A phenylalanine on one helix of Calcium-binding protein H, from Dictyostelium discoideum, sits in a hydrophobic patch bordered by charged side chains and polar loops. This patch is the target site for a 71-residue minibinder of three helices.

Target sequence: MSRIYEQIEKDVEKIIGQYDGDKNGEVTINEAIEFFKRMGSKYPEKCAIVLFKMYDLDNEGKISYDEIQEEIFKRYQDKVREDQIKQYFQDDIEAFLLRYDKNRDNRIDFKELEQCFESIGSDHPKENANHIFTEIDKNRDGYLTIAEIKNYCRNTIRSKPYYQS

Starting binder: SESVRELVAKLLFSIPDLRYERKRPDADEEVIDRIIERIKSLMQKILDQAADNEQIAALIRDVRSILRQRQ

In silico complex, binder last:
């Protein structure tokens, strides 16, 4: 845990050192865009706009070092939490789904997914299974890998990945 | 009795069930209430067995937040 916070502090210092060497300055939107590019954001401009909407209340086009540090810390907290959830849920979901993988090909067909929802007591197991297939069976082959279902369940718990906001 | 692992899996599949039912144009409040009560029961059983696990506590917090969301 302390090593993760040390990494967060180093990343913040690296960004501030590139845009404001005394740590008391302000960060422009272009500097925030470069930060999100380096963090691997798919949409760095959109992320910078969202950040500035949250913290640039006077519309001066700048946010303080403390506001940037707080946002970086929150995003690293979310990533640590996601990794923890992923570790637990990968094993638990897989063990549960393997009961329904009758032919042991590490894939779940429509009827097997329906049976999963029946076993939890869903009122609409067929409709739930159909909805998931519609959302994630992109090749329309009537099968979902266990990995695809694990990822879907993870995404239903999280409100949004940070790189999309 | 069910293991914590099995209870967690059932909880995780109950979240898509809830989100699907809330999204329906003809959402049925009685069905939604049953799903919520099932989720609450699962969370209590998990906490009875594993309350001091930090990852479980984080999961429970996230699920409680989802229950408070509308639609």
């Amino acid at each position: 845990m302390s090593r993760i916070y040390e990494q967060i502090e180093k990343d913040v210092e690296k960004i501030i050192g590139q845009y404001d060497g005394d740590k008391n300055g302000e960060v422009t939107i272009n500097e925030a865009i470069e930060f999100f590019k380096r963090m691997g954001s798919k949409y760095p401009e959109k992320c910078a706009i969202v950040l500035f909407k949250m913290y640039d209340l006077d519309n001066e086009g700048k946010i303080s070092y403390d506001e940037i540090q707080e946002e970086i810390f929150k995003r690293y907290q979310d990533k640590v939490r996601e990794d923890q959830i992923k570790q637990y849920f990968q094993d638990d979901i897989e063990a549960f789904l393997l009961r329904y993988d009758k032919n042991r090909d590490n894939r779940i067909d429509f009827k097997e997914l329906e049976q999963c929802f029946e076993s939890i007591g869903s009122d609409h197991p067929k409709e739930n299974a159909n909805h998931i297939f519609t959302e994630i069976d992109k090749n329309r082959d009537g099968y979902l890998t266990i990995a695809e279902i694990k990822n879907y369940c993870r995404n239903t718990i999280r409100s949004k990945p940070y790189y999309q906001s | 009795s069910e293991s914590v692992r099995e209870l967690v899996a059932k909880l995780l599949f109950s979240i898509p069930d809830l989100r699907y039912e809330r999204k329906r144009p003809d959402a049925d409040e009685e069905v939604i209430d049953r799903i919520i009560e099932r989720i609450k029961s699962l969370m209590q059983k998990i906490l009875d067995q594993a309350a001091d696990n930090e990852q479980i506590a984080a999961l429970i917090r996230d699920v409680r937040s989802i229950l408070r969301q509308r639609q």

Every structure and outcome here is computed from models of the interface, and none is measured. Each round makes one or more swaps in the parent, the best design so far.

## Round 1: Q55R

Does Q55R bind better or worse than the starting design? Better, by prediction, and it becomes the parent. On binder helix 3, Gln55 rests against the target's Tyr88. Arginine keeps that contact and adds a hydrogen bond to target Gln87, so its longer reach may help in this setting.

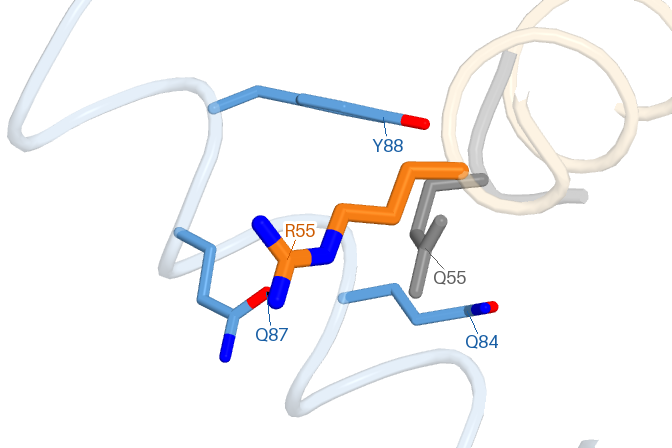
Q55R beside target Gln87 and Tyr88, with the old side chain gray, the new one orange and target residues blue. In every panel, a dashed line is a polar contact in that particular model; only those that persist from model to model count as bonds in the text.

## Round 2: E6D + D17E

Which way does E6D + D17E shift affinity? Upward, in the model, and both helix 1 swaps carry forward. Binder position 6 keeps its salt bridge to target Arg99. The longer Glu17 still hydrogen-bonds to target Ser122, but now lies against Asn128 instead of bonding to it. That target asparagine bonds to binder Glu21, and binder Arg55 gains a salt bridge to target Asp92. Neither swap can take the credit alone.

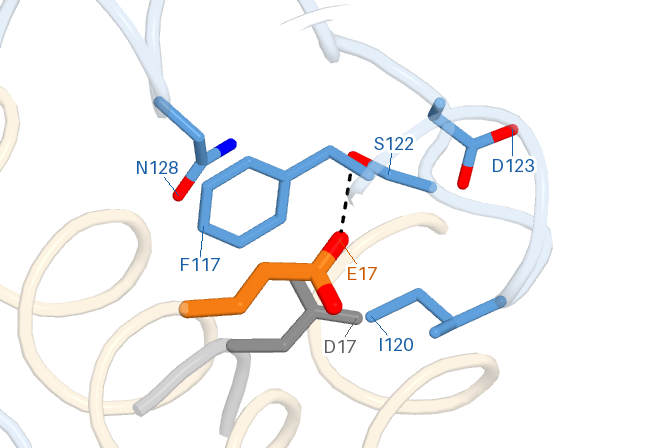
D17E near target Ser122, Asp123 and Asn128.

## Round 3: R34Y + E54N + R55Y

Is binding up, down or flat with R34Y + E54N + R55Y? Far down, by prediction, so the parent stays. On binder helix 2, Tyr34 only grazes target Asp123, with which arginine forms a salt bridge. On helix 3, Tyr55 gives up the bridge to target Asp92 and bonds to target Arg3, while Asn54 settles against target Tyr5. Losing these charge pairs plausibly outweighs the new contacts.

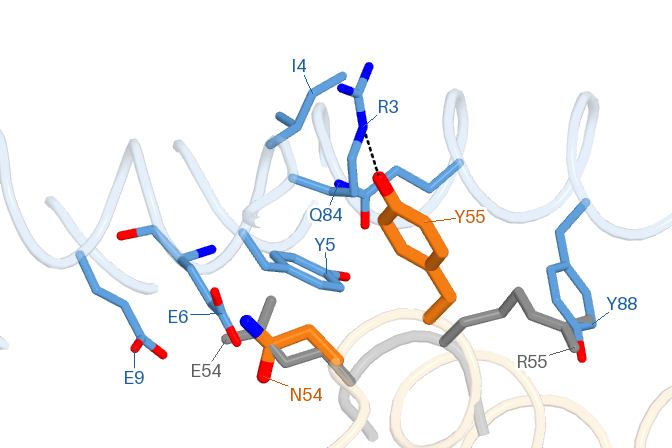
R55Y and E54N near target Arg3, Tyr5, Gln84 and Tyr88.

## Round 4: R55F

Does R55F disrupt association with the target? Yes, predicted association weakens, and the swap is dropped. The binder's new ring meets target Tyr88 and Gln84, but loses Gln87 and cannot pair with Asp92. An aromatic side chain seems a poor match for this partly polar spot.

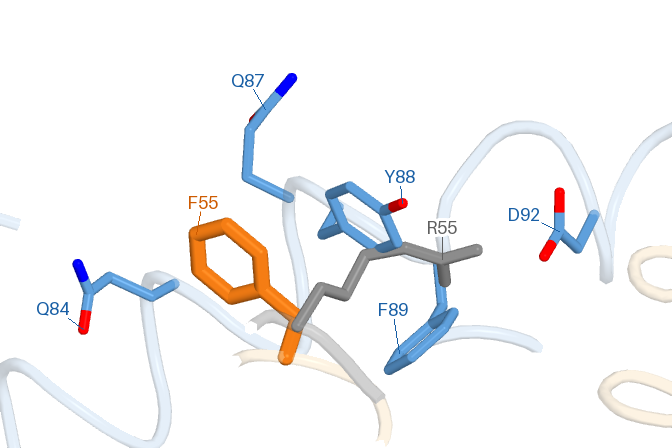
R55F among target Gln84, Gln87, Tyr88 and Asp92.

## Round 5: E21L + R24N + R55M

With E21L + R24N + R55M, does the binder hold on any differently? Yes, its modelled hold is far weaker, and the parent stands. In the parent, Glu21 on helix 1 and Arg24 in the following loop hydrogen-bond to target His124, and Glu21 also bonds to target Asn128. Neither replacement finds a lasting partner. Binder Met55 touches target Ile85, Tyr88 and Phe89 but forms no salt bridge. The lost polar links may share the blame.

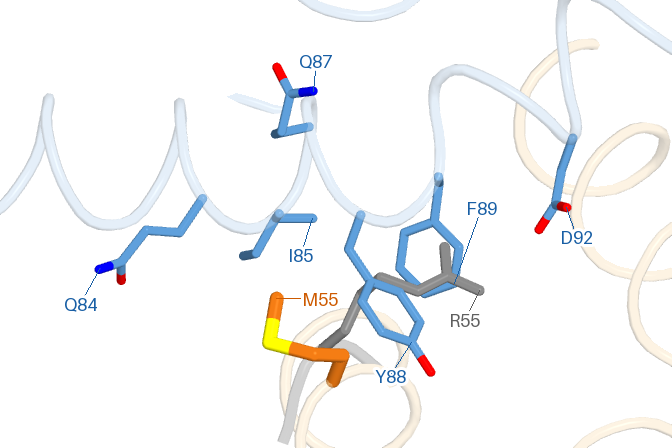
R55M beside target Ile85, Tyr88, Phe89 and Asp92.

## Round 6: D6Q

True or false: D6Q binds less tightly than the parent? False; predicted binding is roughly equal, and Asp6 stays. The binder's neutral glutamine gives up the salt bridge and only brushes target Arg99. That charge pair appears dispensable, perhaps because water competes for both partners.

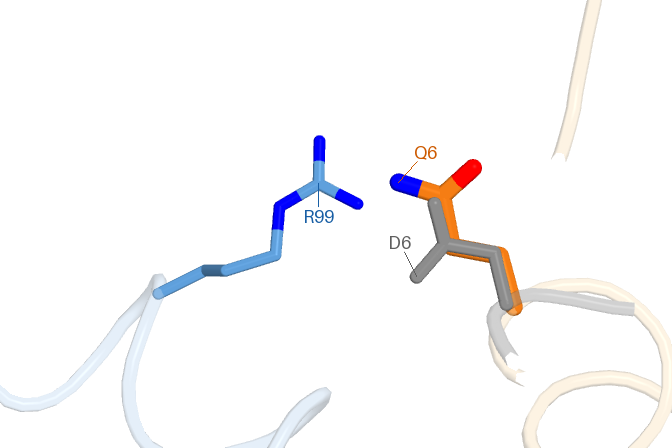
D6Q next to target Arg99.

## Round 7: A9S + L59M

Would A9S + L59M bind better or worse? Neither; the prediction is about the same, so the parent remains. On binder helix 1, Ser9 keeps alanine's contact with target Phe96 and adds a hydrogen bond to the backbone of Asp92. On helix 3, Met59 leans on target Tyr88 as leucine does. A new hydrogen bond need not bring a gain, since it often replaces one to water.

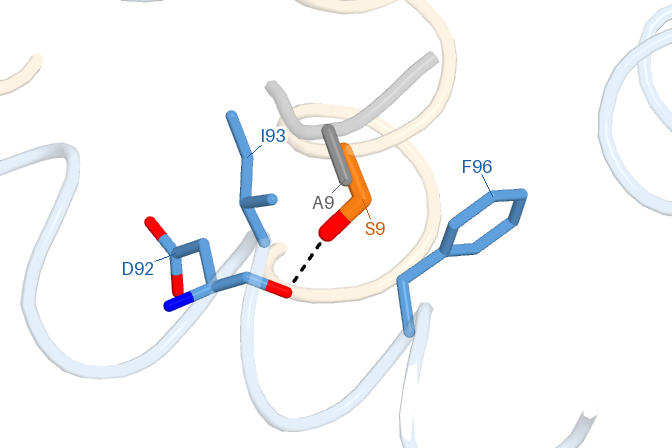
A9S beside target Asp92, Ile93 and Phe96.

## Round 8: R55Q

In which direction does R55Q move affinity? Neither; computed affinity is about unchanged, and Arg55 is kept. Binder Gln55 retains target Tyr88 but loses Gln87 and the bridge to Asp92. This reverses round 1 without a matching loss, which the contacts do not fully explain. The parent has since acquired E6D + D17E, so arginine's advantage may depend on the rest of the design.

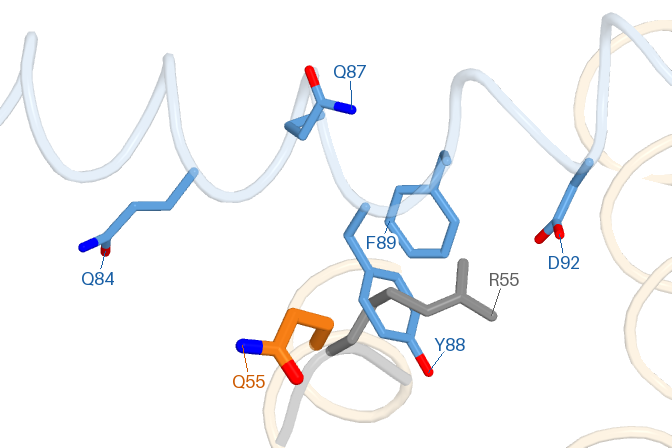
R55Q near target Gln87, Tyr88 and Asp92.

## Round 9: P16H + E17Q

Up, down or flat: what does P16H + E17Q do to binding? Sharply down, in the prediction, and both swaps are discarded. On the parent's helix 1, Pro16 touches target Thr156 and Glu17 bonds to target Ser122. The variant cannot be placed reliably on the target, so there are no new contacts to interpret or to tell the two swaps apart.

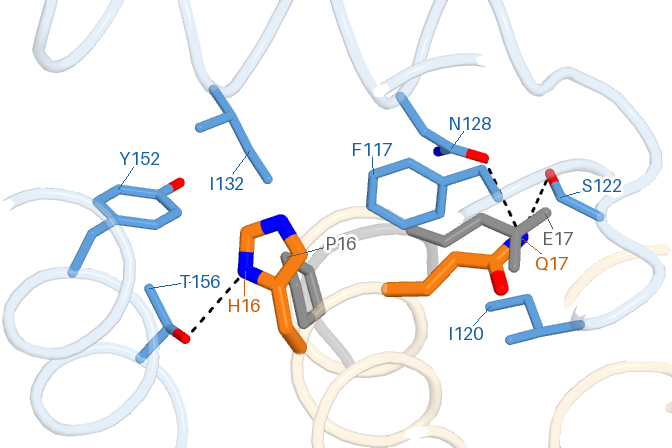
P16H + E17Q with target Ser122, Asn128, Tyr152 and Thr156.

## Round 10: F13L + R38Q

Is association disrupted by F13L + R38Q? Yes, severely in the model, so the parent is retained. From binder helix 1, Phe13 reaches into a target pocket lined by Phe96, Leu97, Leu113, Phe117, Ile120, Ile149 and Cys153. The smaller leucine reaches only Phe96. On helix 2, Gln38 keeps arginine's bond to the backbone of target Gly121 but loses Ile120. An underfilled pocket is a likely cause, though neither swap is tested alone.

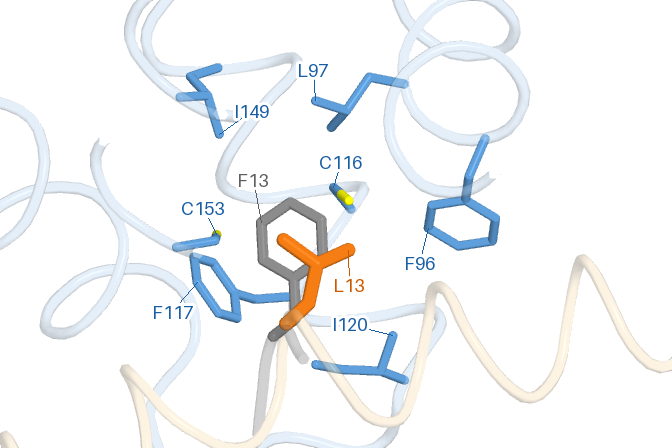
F13L among target Phe96, Leu97, Phe117, Ile120 and Cys153.

## Round 11: E21N

Does E21N change the binder's grip? Yes, it is expected to loosen, and Glu21 stays. The binder's shorter, neutral asparagine still bonds to target Asn128 but no longer reaches His124. Spanning both partners seems to matter, which also fits the result with leucine in round 5.

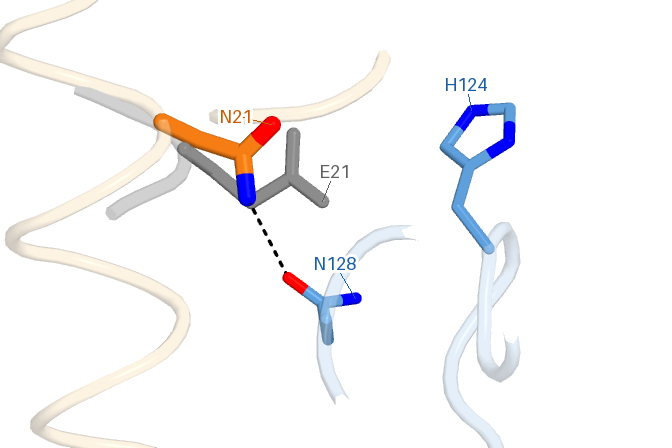
E21N beside target His124 and Asn128.

## Round 12: P16L + K23F + D62M

Is it true that P16L + K23F + D62M binds less tightly than the parent? No, it is predicted to bind more tightly, and it becomes the new parent. Where binder Pro16 touches target Thr156, leucine also reaches Tyr152, Cys153 and Ile157, and it generally suits a helix better. On helix 3, Met62 trades aspartate's hydrogen bond to target Tyr88 for packing against Glu82, Ile85 and Lys86. Binder position 23, on helix 1, has no consistent target contact before or after. Broader packing may explain the gain, but the credit belongs to the set.

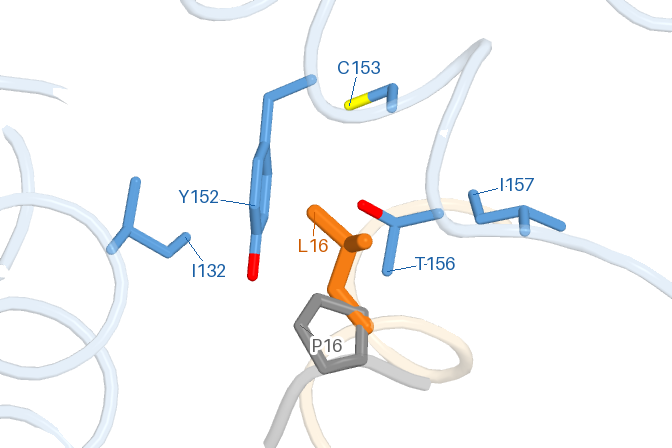
P16L among target Tyr152, Cys153, Thr156 and Ile157.

## Round 13: A9G

Is A9G better or worse at binding than the parent? Neither, by prediction, and Ala9 stays. Without its methyl group, this binder position scarcely meets target Phe96. Together with the serine variant, this suggests that several small residues serve about equally well here.

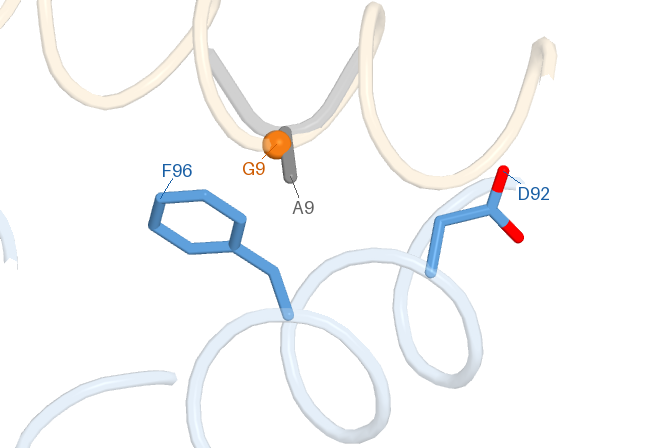
A9G near target Asp92 and Phe96.

## Round 14: D6Q + R19Q

Where does D6Q + R19Q send affinity? Computed affinity stays about level, and the parent is unchanged. Binder Gln6 replaces the salt bridge to target Arg99 with a hydrogen bond. Farther along helix 1, Arg19 rests on target Thr156, whereas glutamine merely skims Thr156, Arg158 and Pro161. Neither binder charge looks essential.

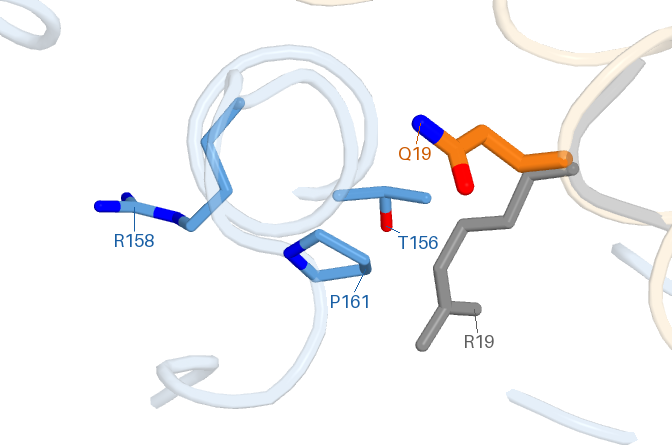
R19Q near target Thr156, Arg158 and Pro161.

## Round 15: D6Q + A9N + L16V

Does binding go up, go down or stay flat with D6Q + A9N + L16V? Predicted binding goes far down, and none of these swaps is kept. Binder Val16 retains target Cys153 and Thr156 but loses Tyr152 and Ile157. Binder Asn9 puts a larger polar group against target Phe96 and bonds to the backbone of Asp92, while Gln6 rests on target Arg99 without a salt bridge. Since D6Q is tolerated earlier, suspicion falls on the shorter valine, the bulkier asparagine or both.

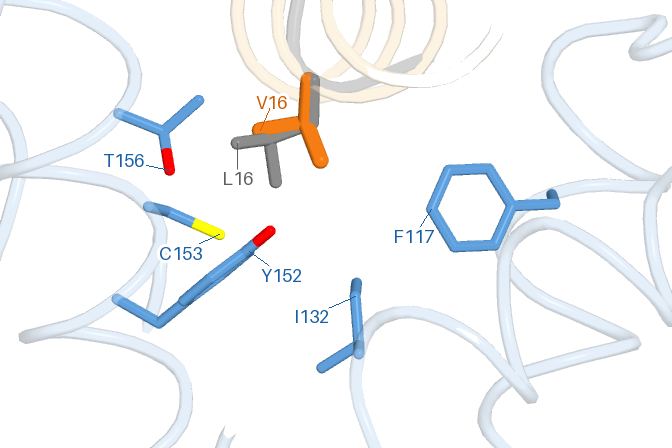
L16V near target Tyr152, Cys153 and Thr156, with the old binder laid onto the new pose.

## Round 16: R5T

Does R5T disturb association? Yes, slightly, according to the model, so Arg5 stays. Early in binder helix 1, this arginine forms a salt bridge with target Asp92 and touches Ala95. Threonine keeps only a packing contact with Asp92, suggesting that arginine's charge and reach make a modest contribution.

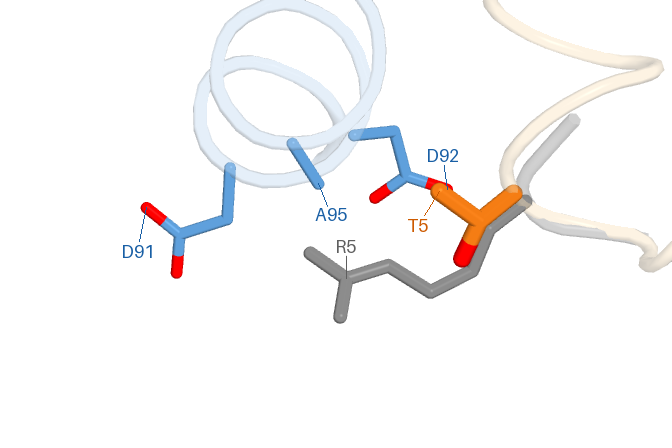
R5T beside target Asp91, Asp92 and Ala95.

## The overall best design

The round 12 design, carrying E6D + P16L + D17E + K23F + Q55R + D62M, ranks best. It is predicted to bind far better than the start, with a confidently modelled interface.

Final binder: SESVRDLVAKLLFSILELRYERFRPDADEEVIDRIIERIKSLMQKILDQAADNERIAALIRMVRSILRQRQ

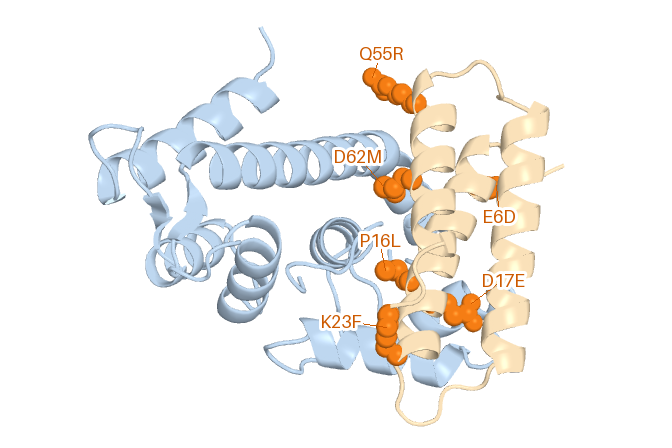
The whole final complex, with the target pale blue, the binder pale orange and side chains that differ from the start as orange spheres.

## What this target wants

The predictions favor large hydrophobic side chains in the middle of binder helix 1: Phe13 against target Phe96, Leu97 and Phe117, and Leu16 against target Tyr152, Cys153, Thr156 and Ile157. Binder Met62 extends the packing to target Ile85. The evidence for all three comes from combined swaps.

Around that core, they favor long polar side chains. Binder Glu17 and Glu21 engage the target's Ser122, His124 and Asn128 region, with the clearest evidence at position 21. Binder Arg5 and Arg34 pair with target Asp92 and Asp123 respectively, and binder Arg38 bonds to the backbone of target Ile120. On the binder, position 55 accepts arginine or glutamine, positions 6 and 19 tolerate glutamine, and position 9 takes alanine, serine or glycine.

The predictions argue against an aromatic ring at binder position 55, a shorter or nonpolar residue at 21 and, mildly, threonine at 5. They also disfavor the combinations that shrink Phe13 or Leu16, put asparagine at 9, replace Arg24, Arg34 or Arg38, or join histidine at 16 with glutamine at 17.